# Substitutions in a minibinder against a DUF952 domain-containing protein

The target is a DUF952 domain-containing protein from Alphaproteobacteria.

Target sequence: MTMIYKICPAQIWQQAETTGFFDGAGIDLADGYIHFSSADQVAETAHLHFAGQDDLVLVEVDAVAINIVWEESRGGQLFPHLFDRLPLSAVVSVWPLGLTTDGTHQLPPHLLTV

Starting binder: NEEDEEDEEGGGVSPRFERRVVRFARRMLRRIGITDEKEQEKYIRRFKRRLKSRHFRRRMRRLIRAVKNGNEEEAAEEFRGSVERMHAW

A model of the two together, with the target as the first chain:
């Protein structure tokens, strides 16, 4: 079981809950695919692209349940991408992604072991 | 027939539209300074994969139209942003 992660605005996730599908947020729509991070990548994603933003959720997805394509991106590393909508049946967990007073996000402990 | 190409929702893309996107992408890659053929083919393979997205197809049609209307620099700058995100995200 390979877990992958999406950070997105809570309001957009709420819309997905009403339809049963997540169609992407922000640059996902501009680029034409949903961007995910692996467990080893998500902390840097939060730091680089979501710093200081509140009202986010962290979504854990079973990559085996969907057709993930691994493509070279940041730092020459492979990142998981989905060229389809994400069915909520593939979602394993959803956490609020809290913002601390110093402007960093409170990731679940298992994602902090770079 | 651009409307017929736009109506290929759900991942179907006409070979004619795909060829137009490939030609456009190669032109933009050259304009933003990516002139090596092997490098260009890597980007083109990745852009082809995106054609499954209705939003991306709509975006490509808009940029192709912009070039035809003489707004090539504007199209190239938006294309450069797409390439830069491939390395930042």

All structures and outcomes here are computed, and none has been confirmed by experiment.

1. H to N at position 87 of the binder is predicted to be neutral for affinity, so the starting design remains the current lead. Both residues only graze the target's S73 and R74. Binder R50 shifts from target D31 to E71 and F83 at no apparent cost.

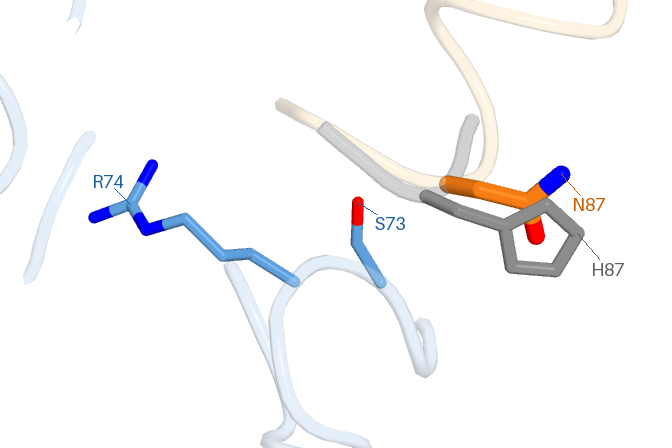
H to N at position 87 near target S73 and R74, with the old side chain gray, the new one orange and target residues blue. Throughout, dashed lines are the polar contacts of just the one model drawn; only those that persist from model to model count as bonds in the text.

2. R to Q at position 46, F to M at position 56 and R to Y at position 85 likely give a far poorer binder. Q46 and Y85 give up salt bridges to target E71 and D31, respectively, while M56 rests against D31. Lost charge pairing may be responsible, but no substitution is tested alone.

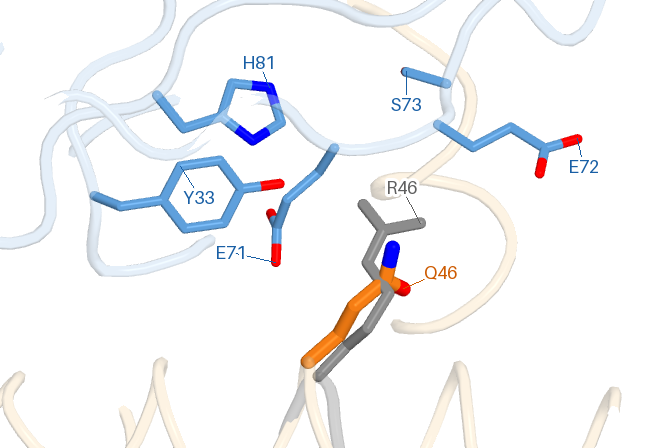
R to Q at position 46, with target Y33, E71, E72, S73 and H81.

3. The binder with A to I at position 88 is predicted to underperform the current lead. A88's backbone hydrogen bond to target H49 gives way to packing there and backbone bonds to S73 and R74. These contacts do not explain the decline.

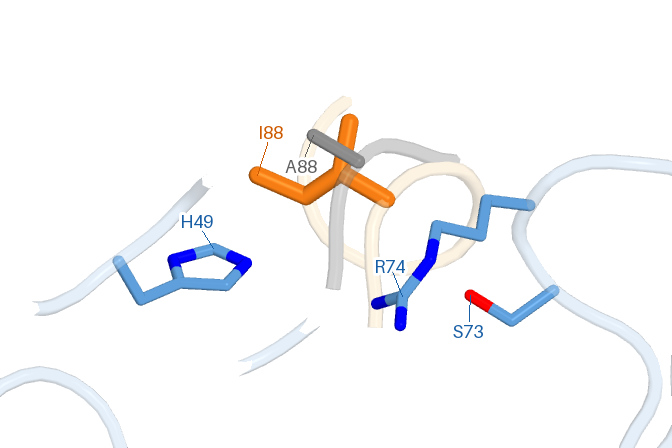
A to I at position 88, with target H49, S73 and R74.

4. With R to W at position 59, the modelled interaction is greatly weakened. R59 lies just within reach of target A30, whereas W59 finds no lasting partner. The bulky ring may fit poorly here.

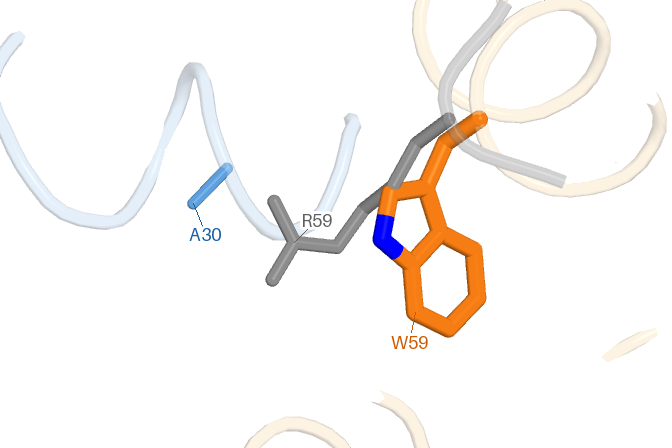
R to W at position 59, with target A30.

5. The variant with R to F at position 46, M to I at position 86 and W to Q at position 89 probably binds much worse. F46 loses hold of target E71 and E72, and I86 makes a backbone bond to S73. Q89 hydrogen-bonds to target H81 and the F36 backbone but abandons tryptophan's packing against I27, H49 and F50. Polar bonds may be poor compensation for an aromatic ring, though the effects cannot be separated.

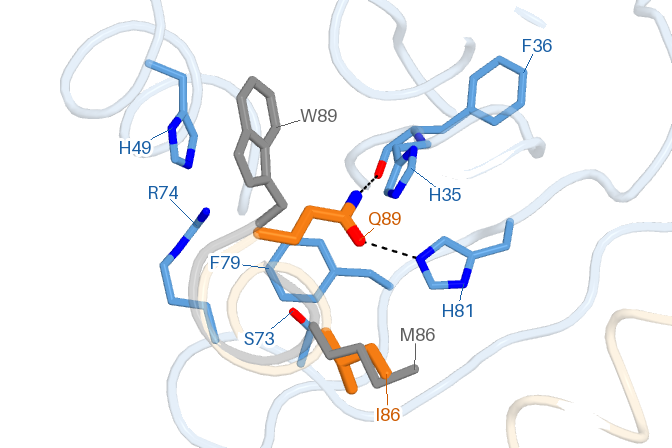
W to Q at position 89 and M to I at position 86, with target H35, F36, H49, S73, R74, F79 and H81.

6. M to A at position 86 leaves a much weaker predicted binder. M86 only skirts target E72 to R74, and A86 adds a backbone bond to S73, while binder W89 loses its own to R74. The contacts hardly account for so large a drop; methionine may help position the binder's tail.

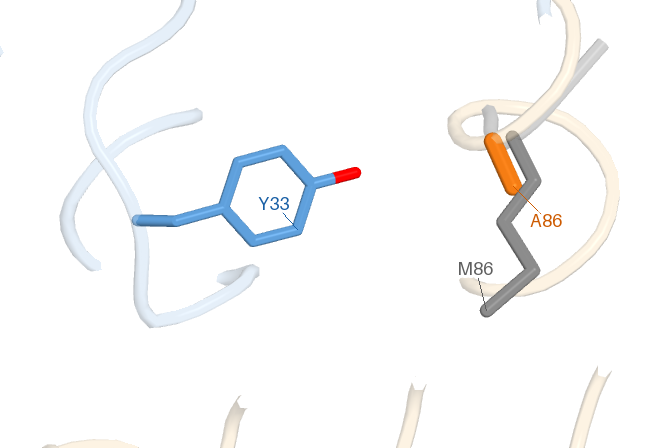
M to A at position 86, with target Y33.

7. R to W at position 50 reduces predicted affinity. Arginine forms a salt bridge with target D31 and a hydrogen bond with Y33. Tryptophan lies against Y33, E71 and F83 and hydrogen-bonds to E71, while binder R49 loses its packing. A neutral ring seems an inadequate substitute for charge near these acidic residues.

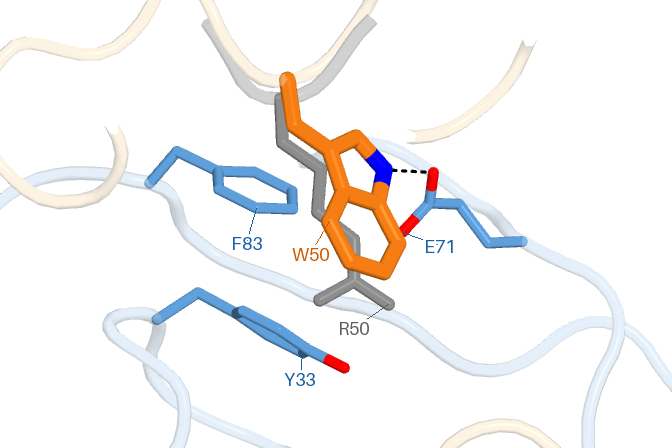
R to W at position 50, with target Y33, E71 and F83 and the old binder superimposed on the new pose.

8. R to A at position 59, R to M at position 85 and A to G at position 88 likely make a far poorer binder. A59 is out of contact, and G88 adds a backbone bond to target R74. M85 still meets target I27 but cannot pair with D31. That loss, or glycine loosening the helix, could contribute.

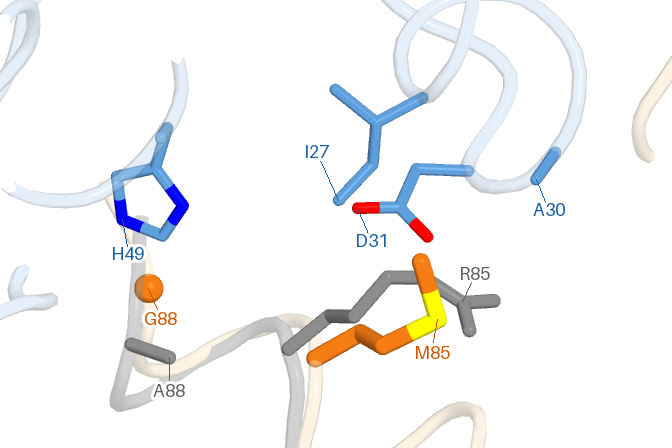
R to M at position 85 and A to G at position 88, with target I27, A30, D31 and H49.

9. The binder with R to M at position 50 is expected to fall far short of the current lead. Methionine nestles against target Y33 and F83 without arginine's salt bridge or hydrogen bonds, and binder K52 loses its bridge to target D84. Hydrophobic contact alone appears insufficient here.

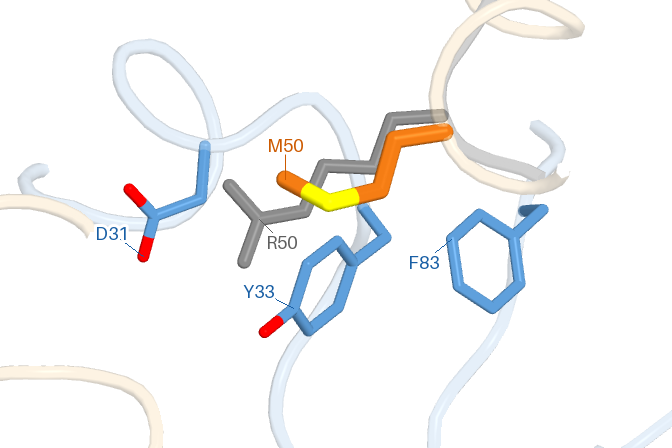
R to M at position 50, with target D31, Y33 and F83.

10. With V to P at position 13, R to I at position 59 and H to N at position 87, the modelled interaction is strengthened, and this variant becomes the current lead. P13 is away from the target, and N87 remains peripheral. I59 now lies against target D31, while binder R50 bridges to E71 and meets F83. The compact isoleucine may help, and N87 was neutral alone, but proline could also contribute.

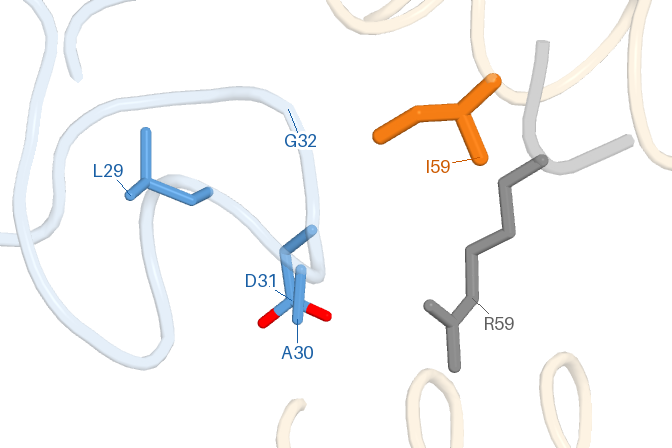
R to I at position 59, with target L29, A30, D31 and G32.

11. The variant with R to W at position 50, made on the new lead, probably binds much worse. Tryptophan keeps contact with target Y33 and F83 but loses the Y33 hydrogen bond and exchanges the E71 salt bridge for a hydrogen bond. This again suggests a need for charge.

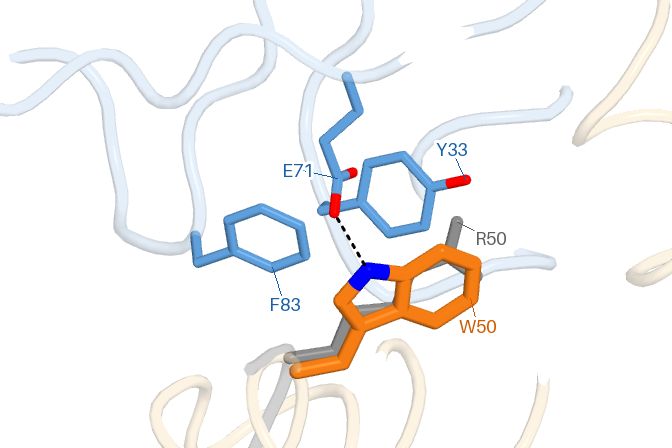
R to W at position 50, with target Y33, E71 and F83.

12. R to K at position 46, R to F at position 49 and R to K at position 50 leave a much weaker predicted binder. K50 reproduces arginine's contacts, but K46 loses the bond to the target's E72 backbone. F49 covers target V69, E71 and F83 without a salt bridge. Those polar losses are plausible causes, though neither is isolated.

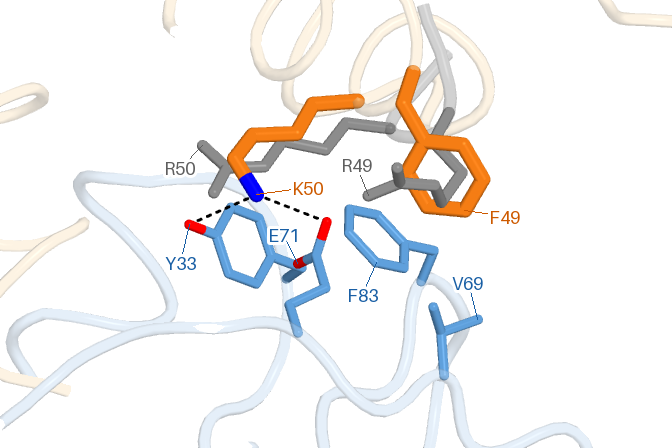
R to K at position 50 and R to F at position 49, with target Y33, V69, E71 and F83.

13. A to V at position 25, L to M at position 29 and K to E at position 68 are together neutral for predicted affinity, and the current lead stays. None of these binder positions engages the target before or after. Binder R50 moves back toward target D31 without evident penalty.

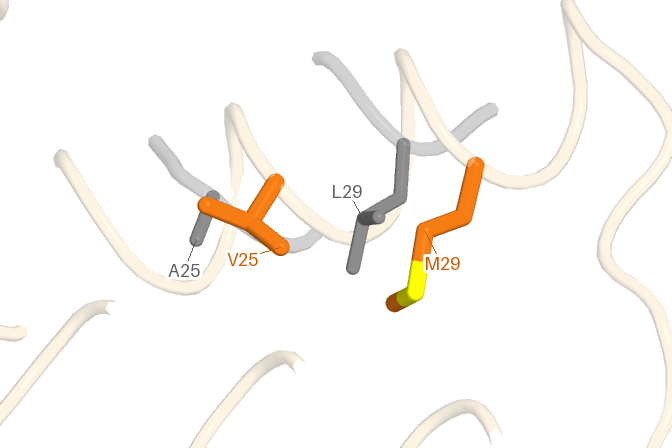
A to V at position 25 and L to M at position 29, with no target residue close enough to draw.

14. A to I at position 88 likely gives a better binder, and this variant becomes the current lead. Its backbone bonds to target S73 and R74 instead of H49. Binder N87 gains a backbone bond to R74, while W89 loses one there but gains contacts with H35 and H81. Isoleucine may reseat the tail, but its opposite effect in variant 3 suggests that it depends on the substitutions from variant 10.

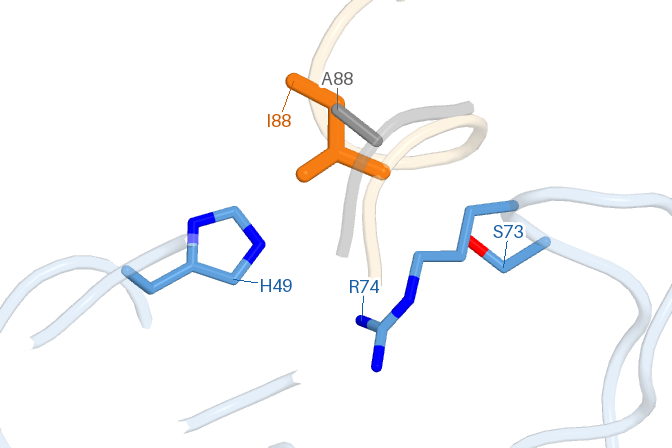
A to I at position 88, with target H49, S73 and R74.

15. The binder with R to E at position 49, R to N at position 50 and I to F at position 59 is predicted to fare far worse than the current lead. Its placement is too uncertain to assign new contacts. Both arginines had paired with target E71, which glutamate might repel, and I59 had rested against D31.

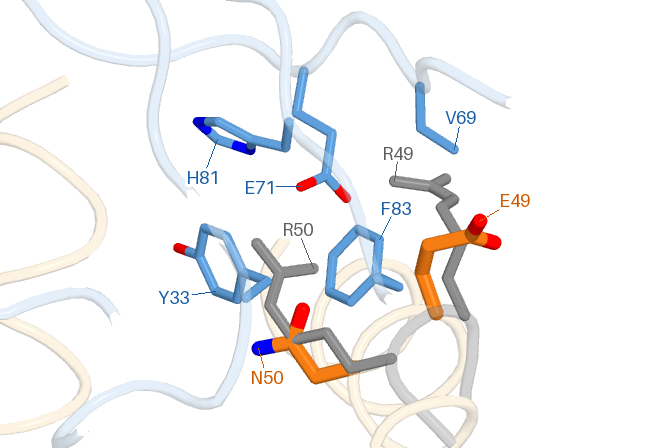
R to N at position 50 and R to E at position 49, with target Y33, V69, E71, H81 and F83.

16. With H to E at position 55, the modelled interaction is greatly weakened. Histidine sits against target L29 and G32 and hydrogen-bonds to the L29 backbone, whereas glutamate only brushes L29. A carboxylate cannot donate that bond and may be unwelcome near target D28 and D31.

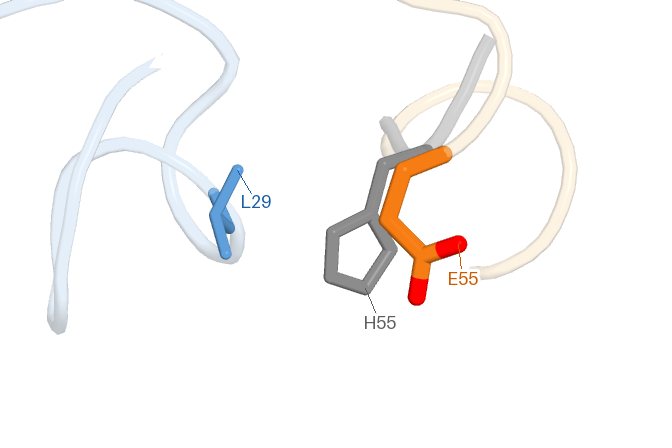
H to E at position 55, with target L29 and the old binder superimposed on the new pose.

17. The variant with R to M at position 50, K to A at position 52 and S to Y at position 53 probably binds much worse. M50 loses its polar links to target Y33 and E71, and A52 loses a marginal contact. Y53 keeps target F83 but drops serine's bond to the G32 backbone, while binder H55 leaves L29. Variant 9 suggests that methionine alone could do considerable harm.

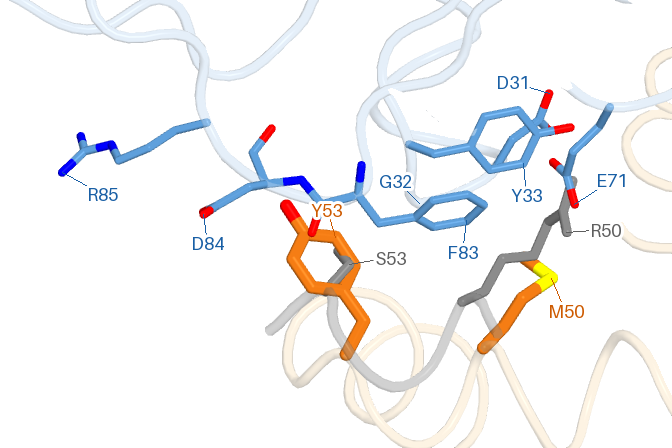
R to M at position 50 and S to Y at position 53, with target D31, G32, Y33, E71, F83, D84 and R85.

18. S to K at position 82, R to S at position 85 and N to T at position 87 leave an about equally good predicted binder, and the current lead stays. S85 gives up target I27 and holds D31 by a hydrogen bond instead of a salt bridge. K82 reaches D31 and the A30 backbone, perhaps compensating, and T87 preserves the backbone bond to R74.

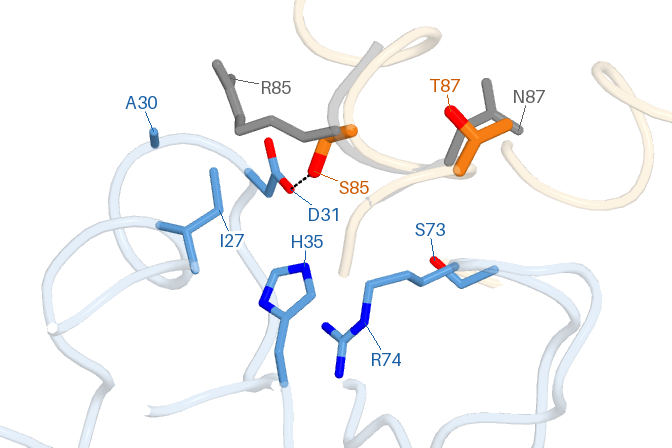
R to S at position 85 and N to T at position 87, with target I27, A30, D31, H35, S73 and R74.

The best design is variant 14, which carries P13, I59, N87 and I88. Its interface is modelled with confidence, and it is predicted to bind far better than the starting design.

Final binder: NEEDEEDEEGGGPSPRFERRVVRFARRMLRRIGITDEKEQEKYIRRFKRRLKSRHFRRIMRRLIRAVKNGNEEEAAEEFRGSVERMNIW

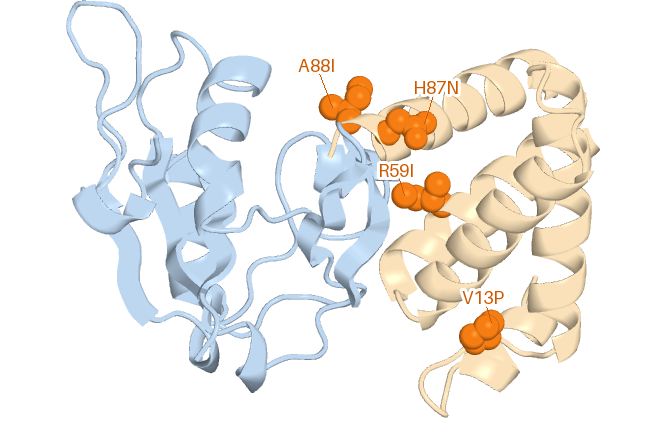
The final complex, with the target pale blue, the binder pale orange and side chains that differ from the start as orange spheres.

The predictions favor arginines at binder positions 46, 49 and 50, facing target E71 and E72, with R50 also engaging Y33 and F83. Along target L29 to G32, they favor H55, with S53, F56 and a compact I59 alongside. Target D31 appears to want a polar partner, either R85 or K82 with S85.

In the binder's tail, the predictions favor M86 and, in the improved background, I88, with the backbone bonding to target S73 and R74. W89 settles among target I27, H35, T45, H49, F50 and F79, although it is never varied alone. They disfavor hydrophobic replacements at binder position 50, glutamate at 55, tryptophan at 59 and alanine at 86.